Designing a nanobody against a DUF7793 protein

The target is a DUF7793 domain-containing protein from Chloroflexota. The binding site spans its N-terminal strand, the loop residues at either end and one face of a helix.

Target sequence: MAYELEMRDDGILRMAFIGDMDQQDLEAFRQEFDPFLESATEAEPLRVLVDGSRSGKYTSGARKIFVDLYRSLKIGNVALVAAPRYSRVLVGFVLKATGRDNIHLFDSEEEGLAWLRGES

Starting nanobody sequence: QVQLVESGGGSVQAGGSLRLSCAASGRTSRIQLMAWFRQAPGKERENVAVINWLSGRAYYAESVKGRFTISRDNAKNTVYLQMNSLKPEDTAVYYCAAALVITPYRGEPSAYNYWGQGTQVTVSS

Predicted complex (target, then binder):
């Protein structure tokens, strides 16, 4: 139950979740994430690359936090890379709950970054 | 390829103040956290304070909370440690460190990619 956050030189926020995540884990993560979101606007939303390759399972409380987070229009496009099946199921749940279509799946970081930059 | 250079160490009487500086150079655009650690003789290196390089959010060890303040100057690529109400227990070599990734392990030396050579702080009674 860990995370990684990195604001990249190109203005894309890279993040990863490592292992299983519960509500408390995601609340702690939000304290580090929220300042990046506060610096974004709906006109210039945050672009996010998520490394899903080390993700574990998410509790229902953690899923609720993800839905709440992704309702923000200050979050723009999200590239989810190398996600396992249960992360893909979570994405489907989030998109249905928020009514958005801003999370797309990729096999590689390179493909995700290209899409986020508008190169694909 | 980040270089960190500490300065501002010295000797001071208990109750006094010192301000440490750490100038970062090289490929500094990738830095996410800056931190101060310290190591007293015969002890392990311990975290003192951490600052999120971009947001300015700071974290402190309990032993220094309320006495020390970490801050940054974006224009100078420099992080500071203002140390007030110094105690003999604060005597140590102080190290500046930089991390390229934010993790929940920000107090652990292993979370940091680059280190300065250290500056001595001596607090006498």
């Amino acid at each position: 139950m860990a995370y990684e956050l990195e604001m990249r030189d190109d203005g894309i926020l890279r993040m990863a979740f490592i292992g299983d995540m519960d509500q408390q884990d995601l609340e702690a993560f939000r304290q580090e994430f929220d300042p990046f979101l506060e610096s974004a606007t709906e006109a210039e939303p945050l672009r996010v690359l998520v490394d899903g390759s080390r993700s574990g399972k998410y509790t229902s409380g953690a899923r609720k936090i993800f839905v709440d987070l992704y309702r923000s229009l200050k979050i723009g496009n999200v590239a989810l890379v190398a996600a396992p099946r249960y992360s893909r199921v979570l994405v489907g749940f989030v998109l249905k709950a928020t009514g958005r279509d801003n999370i797309h799946l990729f096999d590689s970081e390179e493909e995700g970054l290209a899409w986020l930059r508008g190169e694909s | 390829q980040v270089q960190l250079v500490e300065s501002g160490g010295g000797s001071v009487q208990a109750g006094g103040s010192l301000r440490l500086s750490c100038a970062a150079s090289g490929r500094t655009s990738r830095i996410q956290l800056m931190a101060w650690f310290r190591q007293a003789p015969g002890k392990e290196r311990e975290n003192v304070a951490v600052i999120n390089w971009l947001s300015g959010r700071a974290y402190y060890a309990e032993s220094v909370k309320g006495r020390f303040t970490i801050s940054r100057d974006n224009a100078k690529n420099t992080v500071y440690l203002q140390m007030n109400s110094l105690k003999p227990e604060d005597t140590a070599v102080y190290y500046c460190a930089a991390a390229l990734v934010i993790t929940p392990y920000r107090g652990e030396p292993s979370a940091y990619n680059y280190w300065g050579q250290g500056t001595q702080v001596t607090v006498s009674s």

All structures and effects on binding here are a prediction model's plausible guesses, not measurements. Residues are numbered sequentially along each chain, not by an antibody scheme. Each variant is compared with the parent sequence, meaning the best design up to that point.

1. What does P104D, in the binder's CDR3, do to binding? It is expected to hurt badly. Pro104 rests against the target's Ala2 and Tyr3, whereas the aspartate variant cannot be placed on the target with confidence. A charged group probably makes a poor substitute for the nonpolar ring, which may also hold the loop in shape. Proline stays.

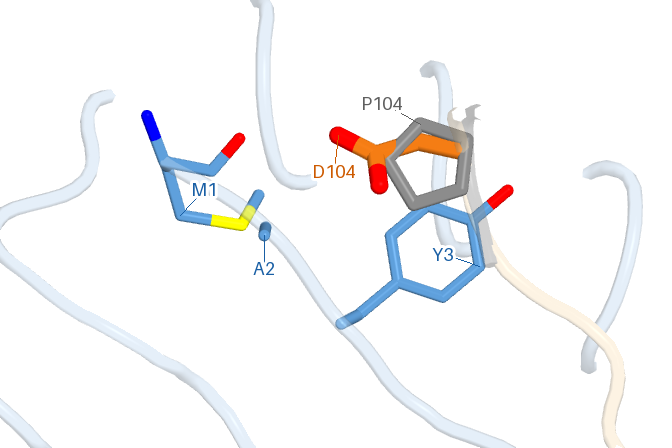
P104D beside target Met1, Ala2 and Tyr3, with the old side chain gray, the new one orange and target residues blue. Throughout, dashed lines are the polar contacts of just the one model drawn; a bond that most other predictions lack is treated as absent in the text.

2. How does Q32N in CDR1 fare? This change is expected to help, and it enters the parent sequence. Like glutamine, asparagine lies against target Glu6 and hydrogen-bonds to the Met7 backbone, but it also packs against Met7. Binder Val101 gains contact with target Glu6, while binder Ser29 loses its hydrogen bond to target Asp9. The shorter amide may allow a closer fit along the strand.

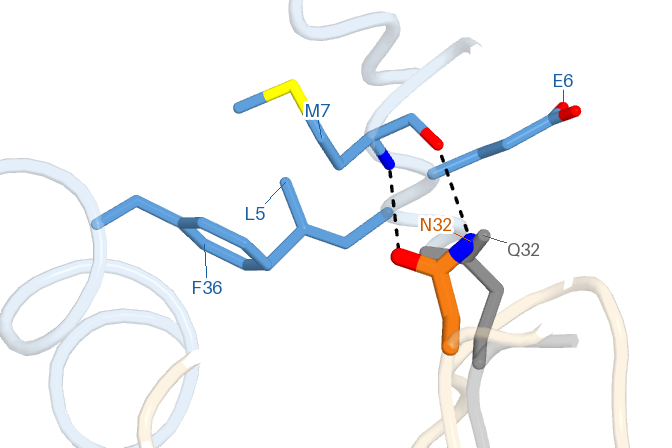
Q32N with target Leu5, Glu6, Met7 and Phe36.

3. Does L100T in CDR3 matter? No real difference is expected, so leucine remains. Both leucine and the smaller, more polar threonine only graze target Glu6, which suggests that this side chain contributes little to the interface.

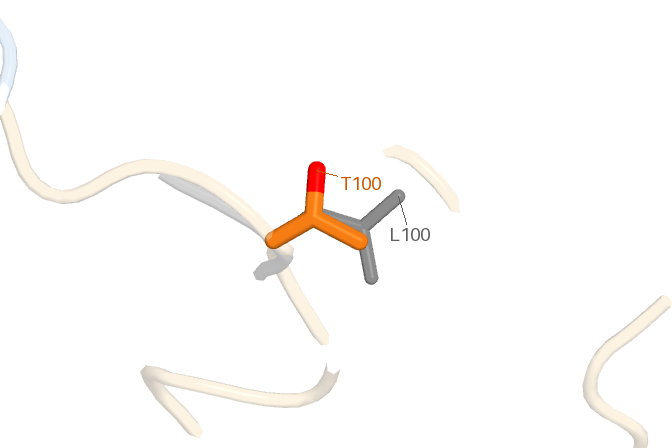
L100T, with no target residue near enough to draw.

4. What follows from S29R in CDR1? Predicted binding is about the same, and serine is kept. Where serine hardly reaches target Asp9, arginine lies against it and hydrogen-bonds to its backbone. Binder Asn32, however, stops packing against target Met7, so gain and loss may cancel.

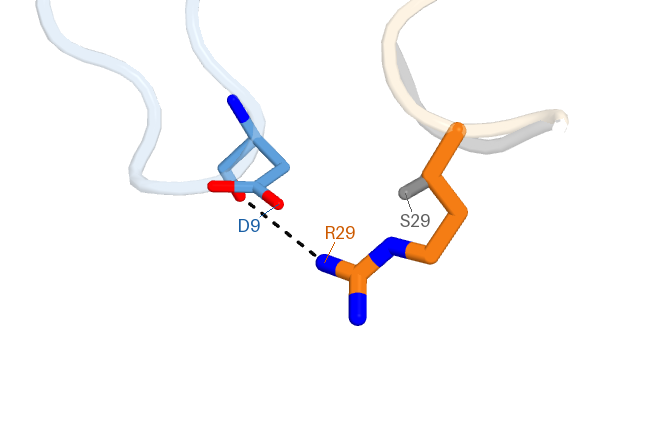
S29R next to target Asp9.

5. What is the effect of L54F in CDR2? It is expected to help, and Phe54 is carried forward. Leucine and phenylalanine both sit against the target's Met7 and Phe36, where strand meets helix. Since the partners are unchanged, the likely explanation is that the larger aromatic ring covers this hydrophobic patch more fully.

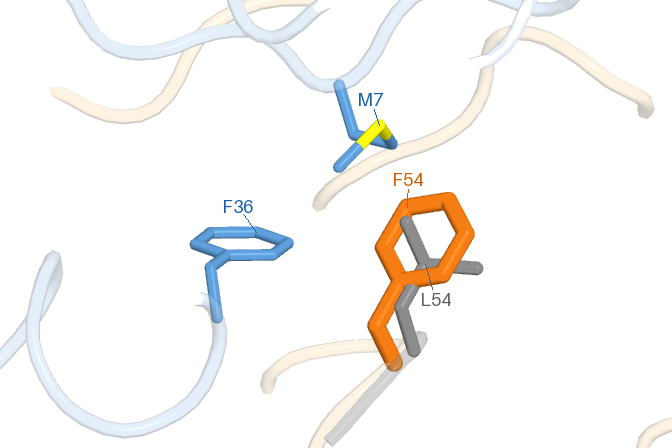
L54F alongside target Met7 and Phe36.

6. How does the design respond to Y105R in CDR3? The change is expected to be neutral and is not adopted. Tyrosine only brushes the target's Met1 and Ala2, and arginine finds no lasting partner, so there seems to be little at stake.

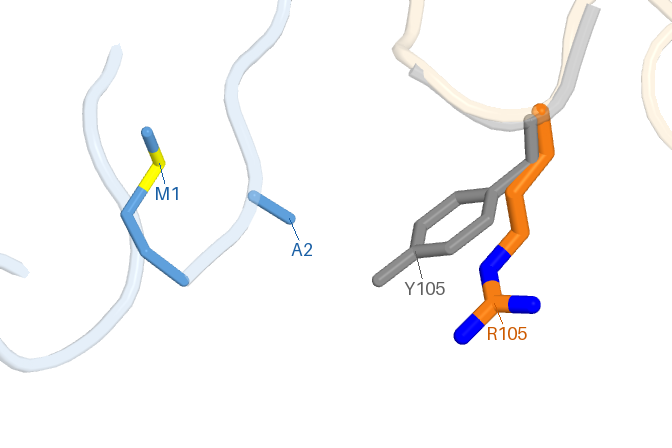
Y105R near target Met1 and Ala2.

7. Does S29T in CDR1 alter binding? It is expected neither to help nor to hurt, and serine stays. Threonine turns a faint contact with target Asp9 into a hydrogen bond, and binder Arg27 gains a salt bridge to the same residue. These additions bring no evident benefit, perhaps because water competes for polar groups on this loop.

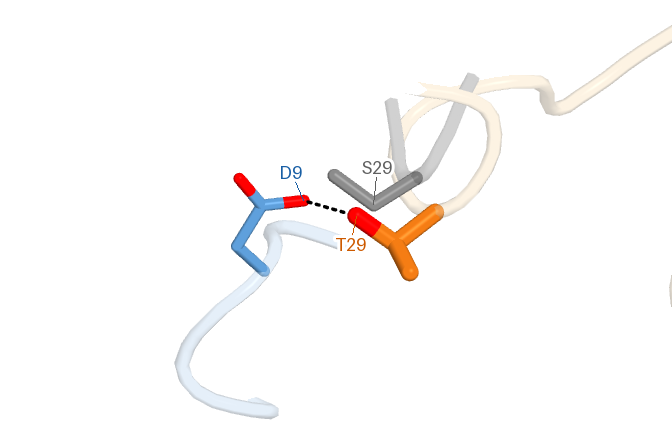
S29T shown with target Asp9.

8. What happens with N32E in CDR1? This variant is expected to hurt binding severely and is dropped. Asn32 contacts target Glu6 and hydrogen-bonds to the Met7 backbone, but with glutamate no reliable bound arrangement emerges. A carboxylate lacks the amide's hydrogen-bond donor and would bring negative charge close to Glu6, and either could be responsible.

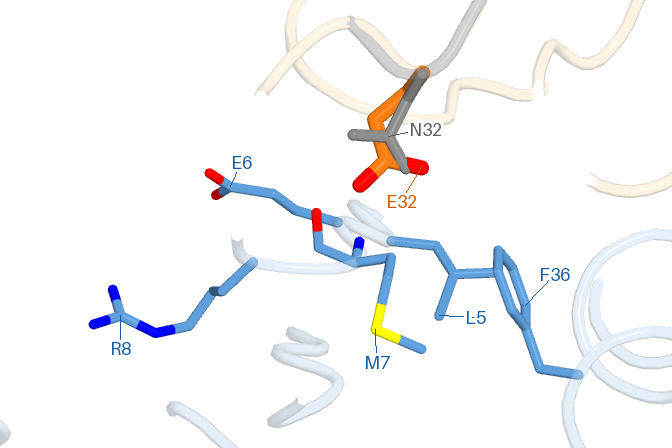
N32E laid onto the earlier design's pose, with target Leu5, Glu6, Met7, Arg8 and Phe36.

9. What about R106D in CDR3? Reversing this charge is expected to hurt a great deal. Arg106 forms a salt bridge with Glu32 on the target's helix, while aspartate puts a negative charge beside that same acid. Repulsion is a likely cause of the damage, and the parent sequence keeps arginine.

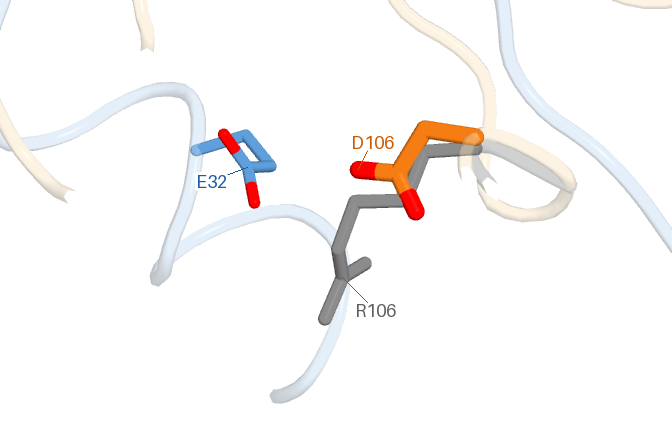
R106D beside target Glu32.

10. How does N32Q, restoring the original CDR1 residue, fare with Phe54 present? It is expected to hurt, so asparagine remains. Glutamine preserves the contact with target Glu6 and the hydrogen bond to the Met7 backbone. Binder Ser29 regains its bond to target Asp9 and binder Phe54 reaches target Ser39, but binder Val101 loses touch with Glu6. Again, a close fit along the strand appears to matter more than contacts at the rim.

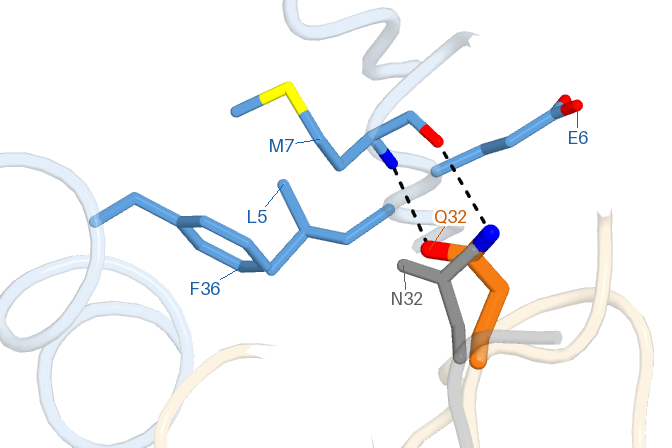
N32Q among target Leu5, Glu6, Met7 and Phe36.

11. What does N32L do at the same position? It is expected to hurt greatly and is set aside. Leucine touches target Glu6 and Phe36, but its side chain cannot hydrogen-bond to the Met7 backbone. Binder Phe54 trades target Met7 for Pro35 and Ser39, and binder Ile102 loses its packing against target Leu5 and Phe36. Although binder Asn52 gains a hydrogen bond to target Glu32, the hydrophobic center of the interface seems to be disrupted.

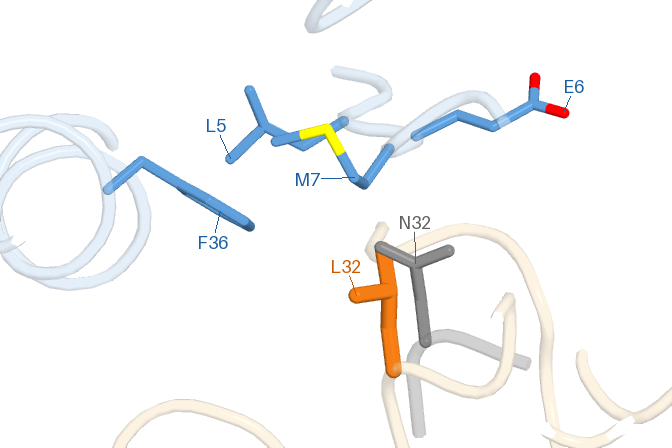
N32L with target Leu5, Glu6, Met7 and Phe36.

12. What comes of N52M in CDR2? Methionine is expected to help, and it joins the parent sequence. Asparagine scarcely meets target Glu32, whereas the longer, flexible methionine packs against it, plausibly along the nonpolar part of its side chain. Binder Arg106 loses its salt bridge to that glutamate. The bridge therefore looks dispensable, which supports repulsion as the main problem with R106D.

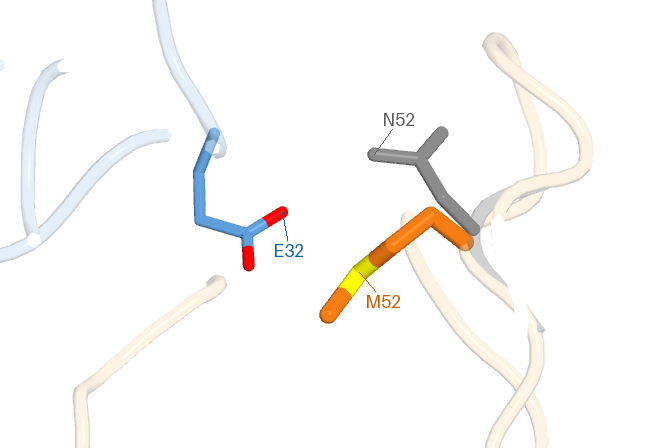
N52M next to target Glu32.

13. Does R30L in CDR1 make a difference? Little change in binding is expected, and arginine is retained. Leucine keeps the packing against target Asp9 but gives up the salt bridge to target Glu6. That ion pair apparently offers little net benefit.

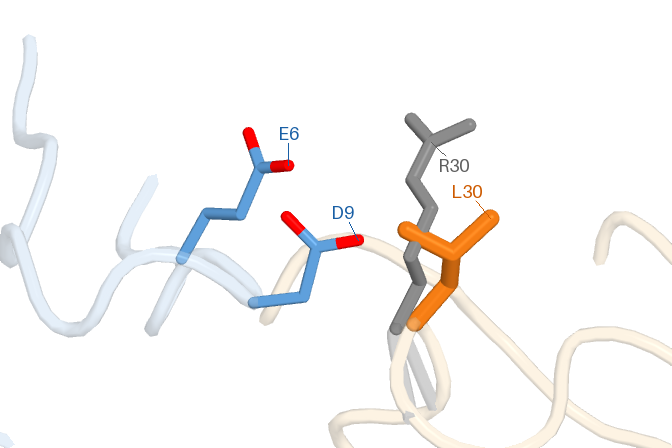
R30L near target Glu6 and Asp9.

14. How does F54D in CDR2 turn out? It is expected to hurt sharply, so phenylalanine stays. Aspartate still touches target Phe36 but loses Met7, and binder Asn32 no longer packs against target Glu6. The salt bridge from binder Arg106 to target Glu32 returns without rescuing the variant. Putting a small, charged group on a hydrophobic patch probably accounts for the cost.

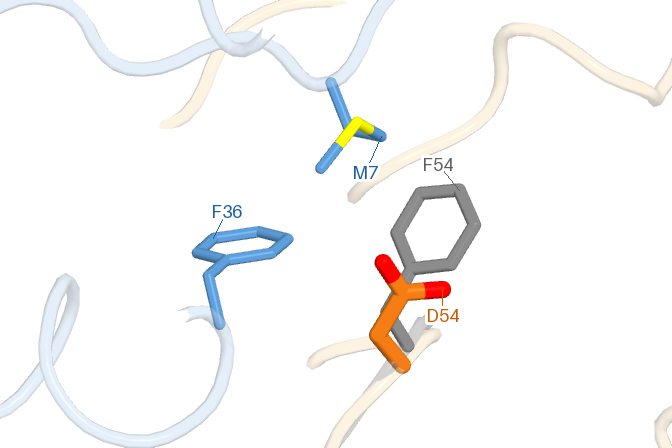
F54D alongside target Met7 and Phe36.

15. What is the result of I102D in CDR3? This change is expected to hurt heavily and is not kept. Ile102 makes a backbone-to-backbone hydrogen bond with target Leu5 and nestles against the target's Leu5, Glu32 and Phe36. The aspartate variant yields no dependable model of the complex, presumably because an acid suits neither the nonpolar residues nor the nearby glutamate.

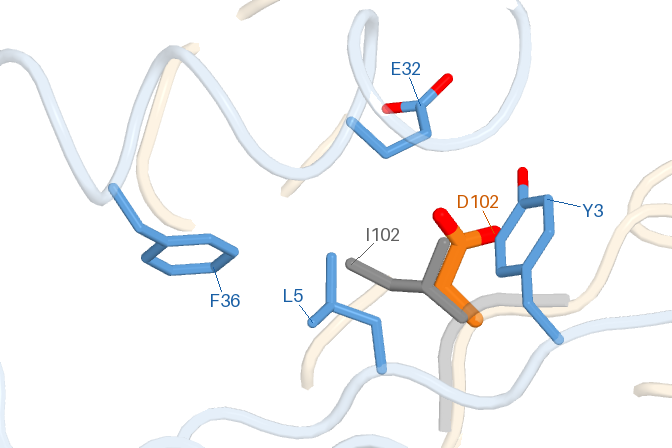
I102D laid onto the earlier design's pose, with target Tyr3, Leu5, Glu32 and Phe36.

16. Where does R57N in CDR2 leave the design? Binding is expected to hold about level, and the parent sequence stands. Arginine skims the target's Gln31 and Glu32, and asparagine is just as loosely engaged with Gln31 and Pro35. Binder Asn32 loses its packing against target Glu6 at no apparent cost. Binder position 57 seems peripheral.

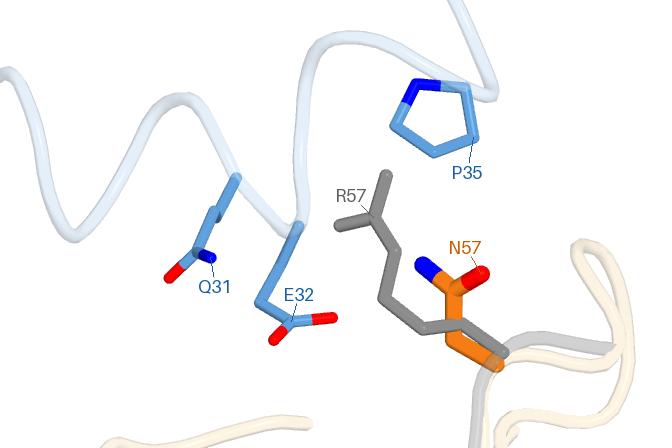
R57N with target Gln31, Glu32 and Pro35.

The best design overall carries Q32N, L54F and N52M. Together they are expected to help greatly relative to the starting nanobody, and the interface is predicted with confidence.

Final sequence: QVQLVESGGGSVQAGGSLRLSCAASGRTSRINLMAWFRQAPGKERENVAVIMWFSGRAYYAESVKGRFTISRDNAKNTVYLQMNSLKPEDTAVYYCAAALVITPYRGEPSAYNYWGQGTQVTVSS

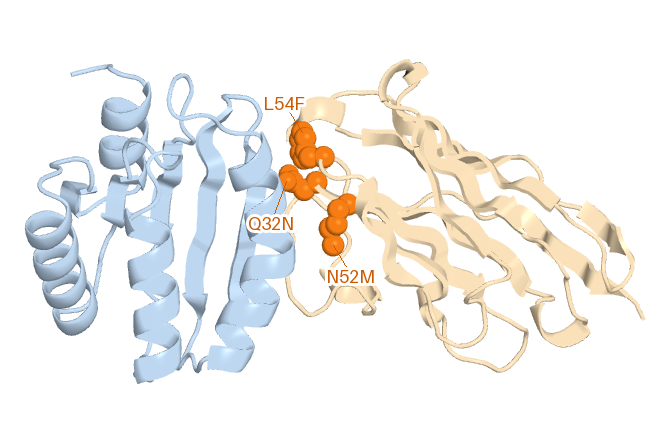
The whole final complex, with the target pale blue, the binder pale orange and the side chains changed by Q32N, N52M and L54F as orange spheres.

For this target, the predictions favor a binder that hydrogen-bonds to the strand's backbone and covers the hydrophobic surface formed by target Leu5, Met7 and Phe36. On the binder, that means a short, neutral amide at position 32, an aromatic ring at 54 and a nonpolar side chain such as isoleucine at 102. Methionine is preferred to asparagine at 52, against the helix, and proline is worth keeping at 104, near the start of the strand.

The predictions disfavor acids at binder positions 32, 54, 102, 104 and 106, consistent with a site that mixes nonpolar patches with acidic residues of its own. They also argue against glutamine and especially leucine at binder position 32. Binder positions 29, 30, 57, 100 and 105 tolerate the changes tried, and extra polar contacts to target Asp9 bring no predicted gain, so close packing and backbone hydrogen bonds at the center take priority.